# Fitting a minibinder to a DUF1810 domain-containing protein

This site on a DUF1810 domain-containing protein from Bacteroidota posed a problem of mixed chemistry. A tryptophan and a leucine offered nonpolar surface, but they lay among histidines, serines and charged side chains of both signs. Covering such a surface displaces water from polar groups, so a binder has to balance the benefit of burial against the cost of leaving those groups without partners.

The target sequence was: MNDHFNLDRFVIAQQTNYQTALTEVKNGKKESHWMWYIFPQISGLGRSNHAVLYAIRNLDEAIAYLNHPILGKRLLEITNALLALNEIHPSEIFGSLDNEKLKSSMTLFAKTPYADAVFTKVLAKFYKGEMDKKTVEILNRRN

The starting minibinder, 63 residues long, was: MEFLYSLSKDELKELAMILLKLAVKRGKITDPDVIADFISQIKKNDFKEDIIDLIEYFYDKLT

This is the structural model for those sequences.
Amino acid sequence: MNDHFNLDRFVIAQQTNYQTALTEVKNGKKESHWMWYIFPQISGLGRSNHAVLYAIRNLDEAIAYLNHPILGKRLLEITNALLALNEIHPSEIFGSLDNEKLKSSMTLFAKTPYADAVFTKVLAKFYKGEMDKKTVEILNRRN
Amino acid sequence: MEFLYSLSKDELKELAMILLKLAVKRGKITDPDVIADFISQIKKNDFKEDIIDLIEYFYDKLT
């Protein structure tokens, strides 16, 4: 099975918006609607249709996402762009709710085996090295 | 959730503002910069899914 998790839902969602999301992050201000599928979260945190559709089910899906030749490269690229910003916090870039979604997304991907250091670097730089507690709790339950 | 999707964008904004005001009154959201940011997001948002996420966030703070 090439797409056991239906990761294609992310490829489709990003097809028209990934470059816009990258540009907005580089400019230090999210101005359009892409948070759910650019910085995905573990399932169980949100209940809206987009939050459910683009939720990552478990650690195996997060690993598959990172190993995906398109999605993995994009997540690393946009996360490095975020990390490169100077003197601006994600709360200013994304706003208050999406700032929490970023923390949860970085926590999810940081928990994968052999995770790129960029995810923990975002947590260290912006969140005092703290992981999102709800995300860790869900992952520990293997839900 | 189905109820929220039946509402217009303007109705969703009104509900989000009510819930934000309650969360502030009950001390669940206290940072003035955060409060100002939420007010701005509610007023200028043109996408129902974003407003619904805000409503759920505020509701979770209240329960």

All structures and binding effects described here were predicted by computation, and none was measured in a laboratory.

In the starting model, the binder's helix 4 supplied most of the contacts, reaching target H33 and W36, the stretch from R47 to H50, and L97, E100 and K101. Binder helix 3 met target S96 and L97, the loop between these helices lay against target H33 and W36, and the binder's amino terminus touched target R47, S48 and N49. Each variant was made from the best design up to that point, called the working design, and compared with it. All replacements were in the binder.

## 1. V34Y and Y59W

The variant with V34Y and Y59W was predicted to lose a great deal of affinity. In helix 3, binder V34 had only grazed target S96, whereas the larger tyrosine packed against it and formed a hydrogen bond to target N99. In helix 4, position 59 made marginal contact with target R47 as either tyrosine or tryptophan.

The added contacts did not explain the loss, and neither replacement could be blamed separately. The starting sequence remained the working design.

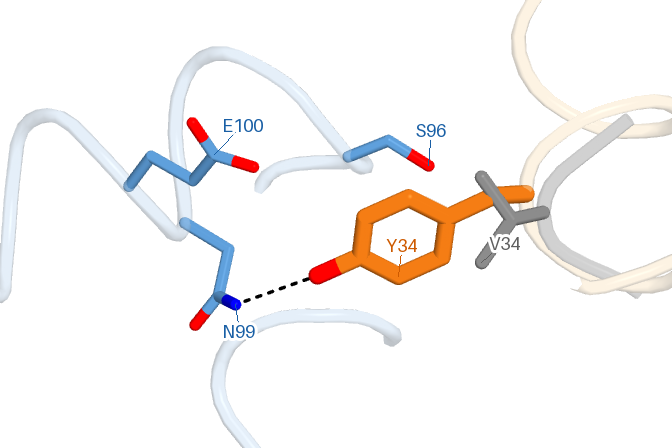
V34Y is shown with the old side chain in gray, the new one in orange, and target S96, N99 and E100 in blue. Each close-up shows one of several predicted models, with close polar atoms joined by dashes; the text counts only contacts that most of the models share.

## 2. Y5H and D50N

With Y5H and D50N in the binder, its predicted affinity fell sharply. Binder Y5, in helix 1, had rested against target N49 and hydrogen-bonded to its backbone. Histidine kept both interactions, adding a bond to the N49 side chain and contact with target S48. In helix 4, N50 reproduced the aspartate's hydrogen bond to target H33 and its packing against H33 and W36.

Elsewhere, binder I52 gained contact with target S48, but binder E56 lost its bond to the S48 backbone and binder D60 lost its salt bridge to target R47. These indirect losses may have outweighed the local gains. Neither replacement was kept.

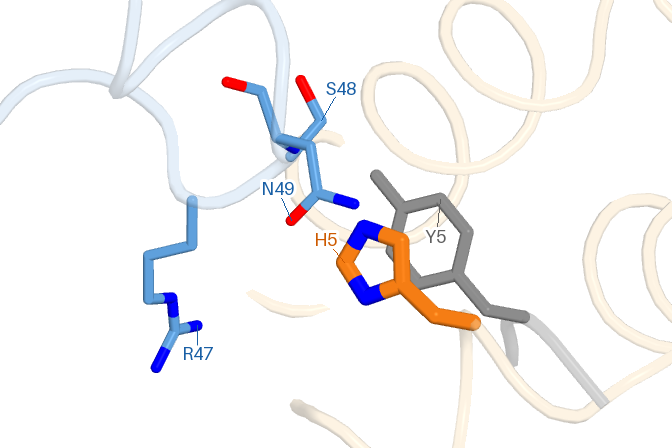
Y5H is shown beside target R47, S48 and N49.

## 3. I52V

The predicted effect of I52V was that binding became neither stronger nor weaker. The isoleucine in helix 4 had scarcely reached target S48, while valine, although one carbon smaller, settled against it. Both are branched nonpolar side chains, and this position apparently accommodated either. The working design retained I52.

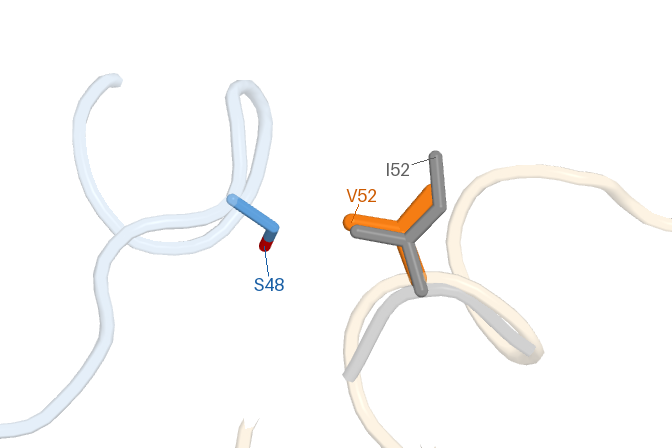
I52V is shown next to target S48.

## 4. F47Y and E56F

The variant carrying F47Y and E56F gained predicted affinity. In the loop before helix 4, tyrosine lay against target H33 and W36 as phenylalanine had. In the helix, E56 had contacted target R47 and hydrogen-bonded to the backbone of R47 and S48. F56 gave up those bonds and packed against both residues, and binder I52 also came to rest on S48.

An aromatic ring can cover the flat end and hydrocarbon stem of an arginine without the cost of dehydrating a carboxylate, which may have helped here. The tyrosine could also have contributed, since the two arrived together. Both entered the working design.

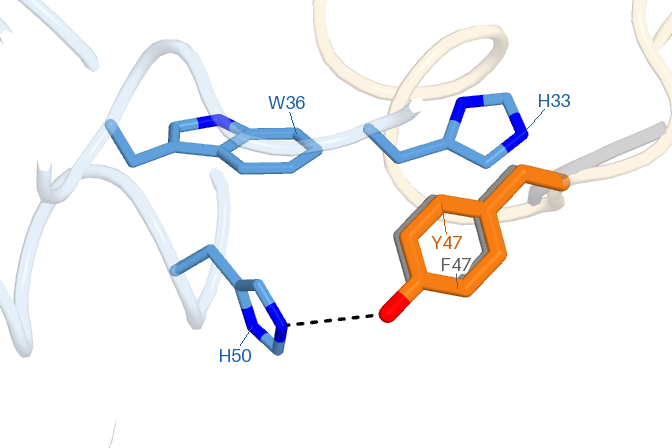
F47Y is shown with target H33, W36 and H50.

## 5. K44F

When the binder carried K44F, its computed affinity fell. Position 44, in helix 3, had no persistent contact with the target as either residue, although binder D50 stopped packing against target H33. The contacts offered no clear cause. One possibility was that a nonpolar ring suited this part of the binder less well than a readily hydrated lysine. K44 stayed.

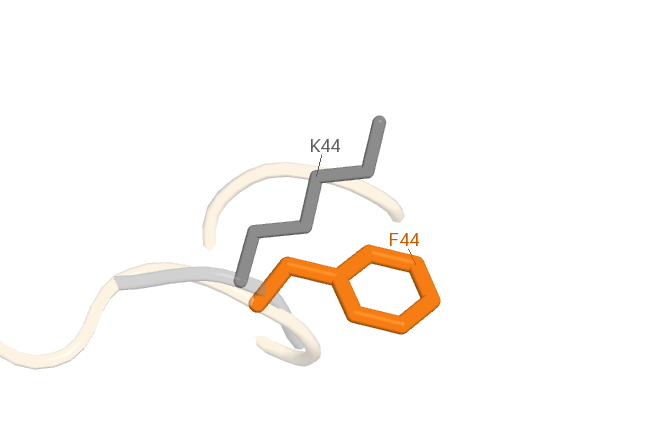
K44F is shown with no target residue near enough to draw.

## 6. L54N

The expected effect of L54N was to leave binding about as strong as before. Leucine in helix 4 had packed against target L97, which the polar asparagine only brushed. Binder D50 again lost its packing against target H33.

A pair of leucines can look like an anchor, but this result suggested that their contact contributed little, or that its loss was offset. The working design kept L54.

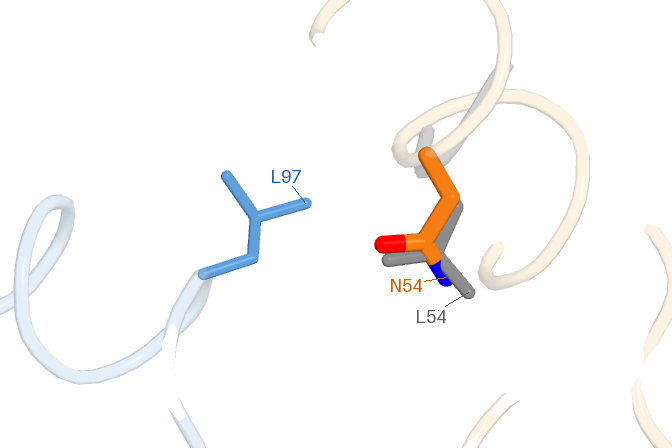
L54N is shown beside target L97.

## 7. E49H and F56E

The E49H and F56E variant lost much of its predicted affinity. Binder E49, in helix 4, had lain against target W36 and H50 while hydrogen-bonding to S48 and to the backbone of N49 and H50. Histidine preserved the packing but none of the bonds. Glutamate at position 56 regained its bonds to the backbone of target R47 and S48 and still touched both, while binder I52 lost its packing against S48.

A carboxylate can accept several hydrogen bonds at once, an arrangement histidine cannot copy, so the broken network was a plausible cause. However, F56E also undid part of an earlier favorable pair, leaving their shares uncertain. Both replacements were discarded.

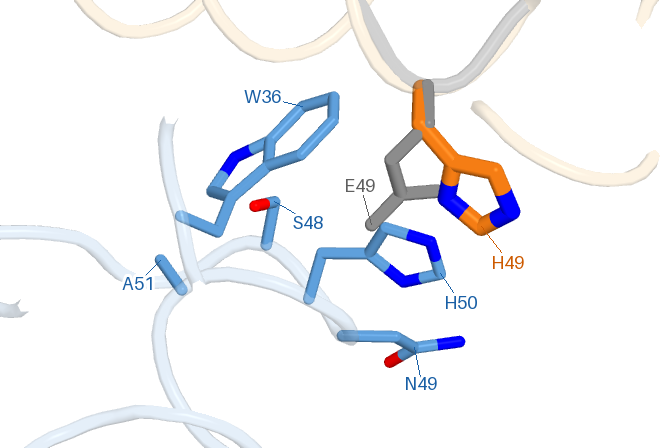
E49H is shown among target W36, S48, N49, H50 and A51.

## 8. Y47E and E49K

Given Y47E and E49K, the binder suffered a steep fall in predicted affinity. Loop residue Y47 had covered target H33 and W36, and binder E49 had bonded to the target's S48 to H50 stretch. The variant could not be placed reliably on the target, so its new contacts were unknown.

Removing an aromatic surface while turning a negative hydrogen-bond acceptor into a positive donor could have disrupted this whole patch. The working design was unchanged.

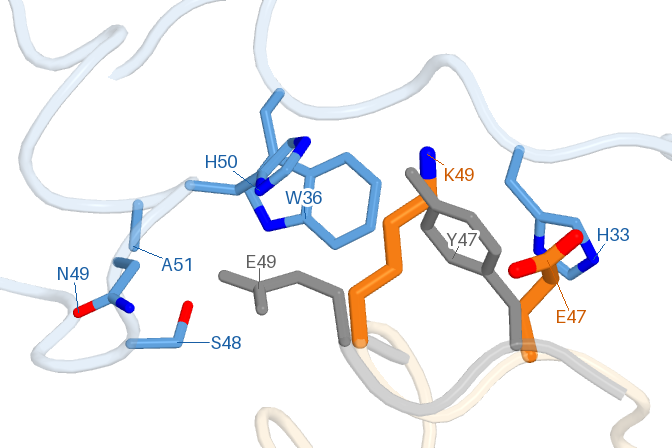
Y47E and E49K are shown with target H33, W36 and S48 through A51.

## 9. D60R

The likely effect of D60R was that predicted binding became much weaker. Aspartate in helix 4 had formed a salt bridge with target R47. Arginine lost that pairing and brought a positive charge close to target K134.

This single replacement pointed to an electrostatic explanation, with attraction exchanged for repulsion, although it could not show which mattered more. D60 was retained.

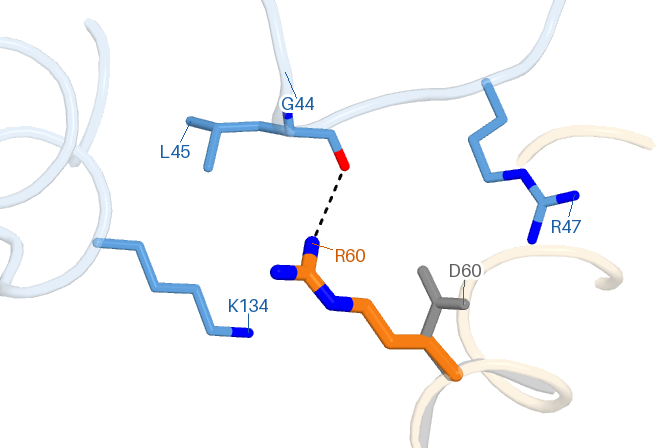
D60R is shown near target G44, L45, R47 and K134.

## 10. D50S

The D50S variant was predicted to gain affinity. Aspartate in helix 4 had hydrogen-bonded to target H33 and pressed against H33 and W36. Serine kept the bond and shed the packing.

A small hydroxyl group may have satisfied the histidine with less crowding or a lower cost of dehydration. Removing the charge was not evidently enough, since neutral asparagine had fared poorly here, albeit alongside Y5H. D50S joined the working design.

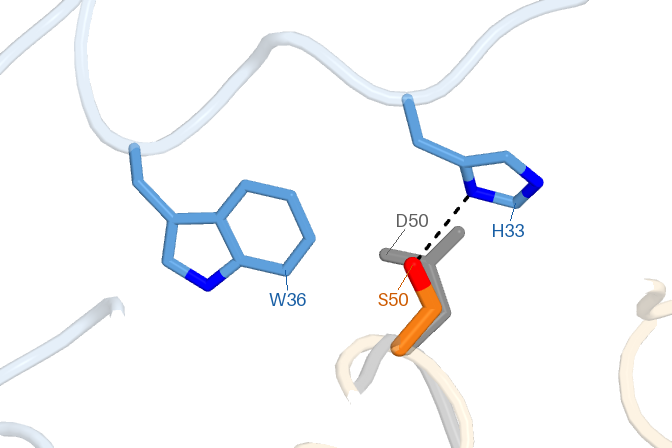
D50S is shown beside target H33 and W36.

## 11. L22E and V24A

With L22E and V24A, the binder's modelled affinity held steady. Both positions lay in helix 2 and lacked lasting target contacts before and after. Adding a charge at one and shortening the other apparently left the binding face undisturbed. Neither was carried forward.

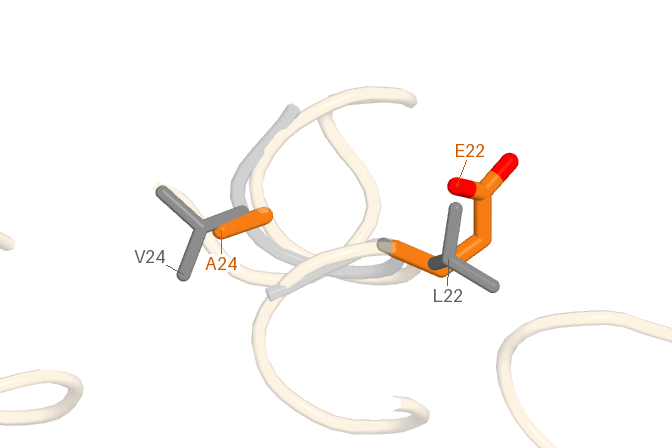
L22E and V24A are shown with no target residue within drawing distance.

## 12. E2S and D33E

The effect of E2S and D33E was that predicted binding grew neither stronger nor weaker. The first removed a charge from helix 1, and the second lengthened an acidic side chain in helix 3. None of the old or new side chains engaged the target consistently, which fitted the outcome. The working design stayed as it was.

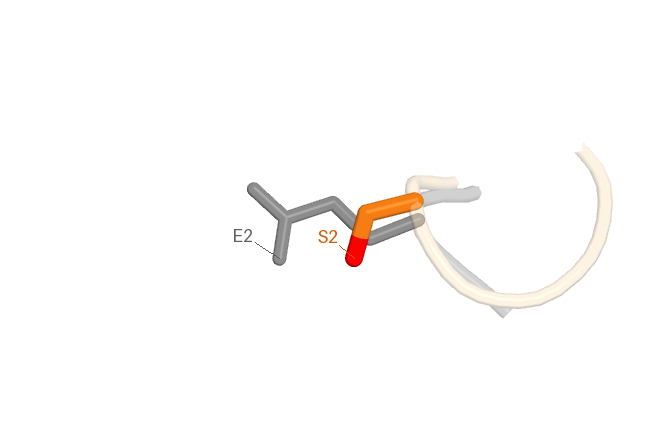
E2S is shown without target residues, none being close enough to draw.

## 13. Y57M

The Y57M variant showed a large loss of predicted affinity. Tyrosine in helix 4 had done two jobs, packing against target L97 and E100 and hydrogen-bonding to E100. Methionine kept only the contact with L97.

Nonpolar character alone therefore seemed insufficient. A rigid ring tipped with a hydroxyl probably suited this boundary between a leucine and a carboxylate better than a flexible thioether did. Y57 remained.

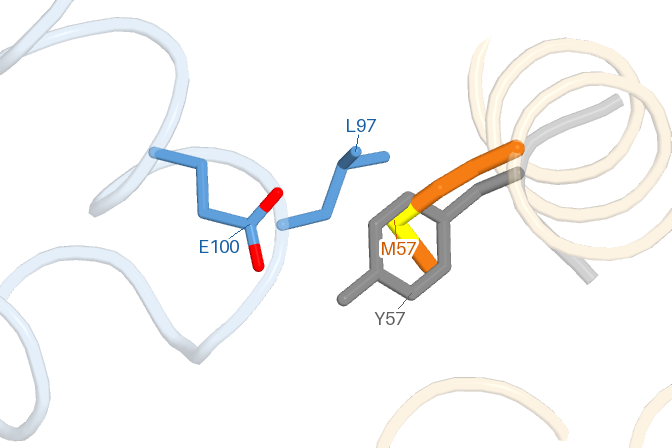
Y57M is shown with target L97 and E100.

## 14. K43R and K44F

When the binder carried K43R and K44F, its predicted affinity declined. Neither helix 3 position made a sustained target contact in either form, so the interface gave no explanation. K44F had been unfavorable alone, making it the likelier cause than the charge-preserving K43R. Both lysines were kept.

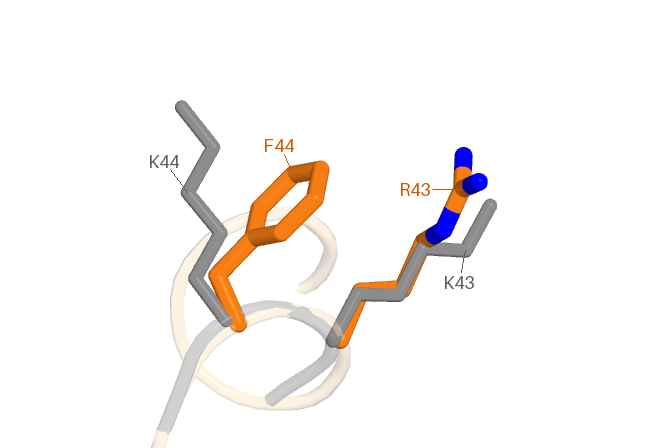
K43R and K44F are shown with no target residue close enough to include.

## 15. Y47N and I51L

The predicted effect of Y47N and I51L was little change in binding. In the working design, loop residue Y47 packed against target H33 and W36 and by now also hydrogen-bonded to target H50. Asparagine retained only the H33 contact. Position 51, in helix 4, had no stable target contact either way. Binder E49 also lost its bond to target S48, and binder S50 its bond to target H33.

The contacts did not explain why these losses were tolerated, and compensation by I51L was untested. Neither replacement was adopted.

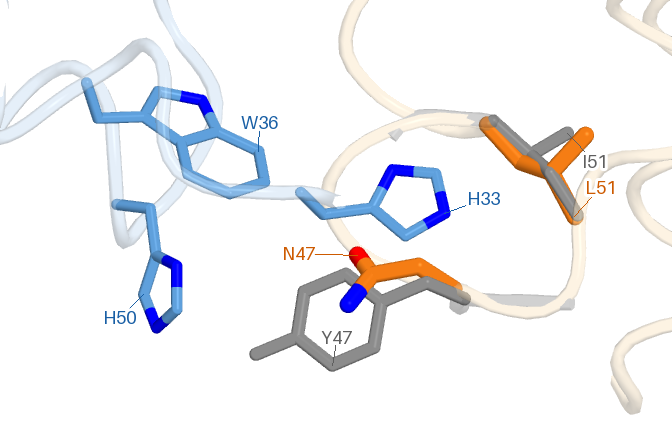
Y47N and I51L are shown with target H33, W36 and H50.

## 16. S40K

The S40K variant kept its predicted affinity. Neither serine nor lysine at this helix 3 position held a contact with the target, so the added length and charge presumably had little to act on. The working design retained S40.

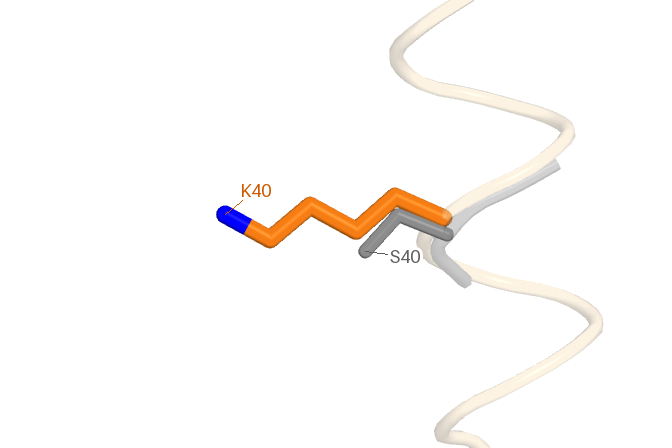
S40K is shown with no target residue near enough to appear.

## 17. N45L and D53Y

With N45L and D53Y in place, the binder's computed affinity dropped greatly. Loop residue N45 had only skimmed target H33. D53, in helix 4, had packed against target W36, hydrogen-bonded to W36 and S48, and formed a salt bridge with K101. No dependable bound arrangement emerged for the variant.

A bulky, neutral tyrosine would struggle to replace a compact carboxylate with so many partners. D53Y was thus the more plausible cause, although N45L could not be excluded. Both were set aside.

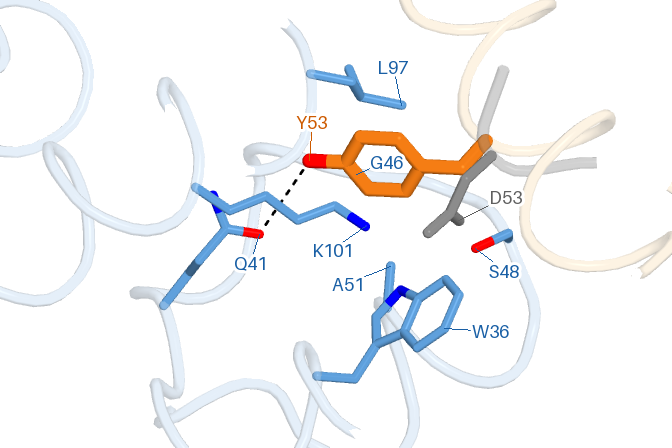
D53Y is shown among target residues including W36, S48, L97 and K101.

## The final design and what the target favored

The best design overall was variant 10, which carried F47Y, D50S and E56F. It was predicted to bind far better than the start, and its interface was modelled with confidence.

Its sequence was: MEFLYSLSKDELKELAMILLKLAVKRGKITDPDVIADFISQIKKNDYKESIIDLIFYFYDKLT

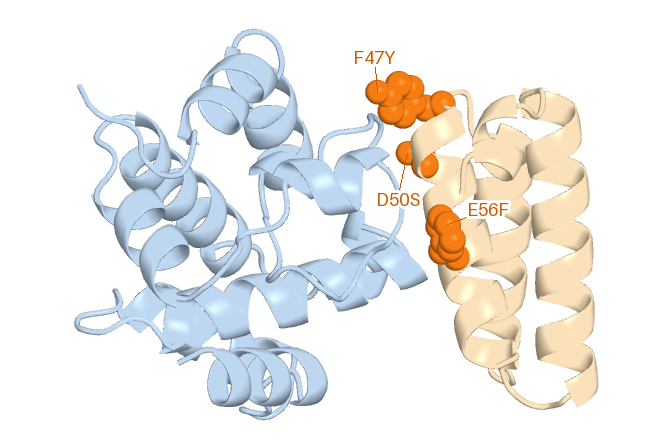
The final complex is shown with the target in pale blue, the binder in pale orange, and the side chains changed by F47Y, D50S and E56F as orange spheres.

The predictions favored an interface carried by binder helix 4, with acidic side chains at particular positions: E49 against the target's S48 to H50 stretch, D53 among target W36, S48 and K101, and D60 opposite target R47. They also favored tyrosine at binder position 57, spanning target L97 and E100. Single replacements supported D60 and Y57, while the evidence for E49 and D53 came from pairs.

Near target H33, the models preferred a small serine to aspartate at binder position 50. Binder Y47 and F56 were favorable together, with F56 covering target R47 and S48, although a ring at position 47 was dispensable alongside I51L. Binder positions 52 and 54 tolerated the alternatives tried, and Y5, D37, F38 and D46 supplied surrounding contacts whose individual worth was untested.

The predictions argued against a positive charge at binder position 60, methionine at 57 and phenylalanine at 44, and, less directly, against giving up the carboxylates at 49 and 53.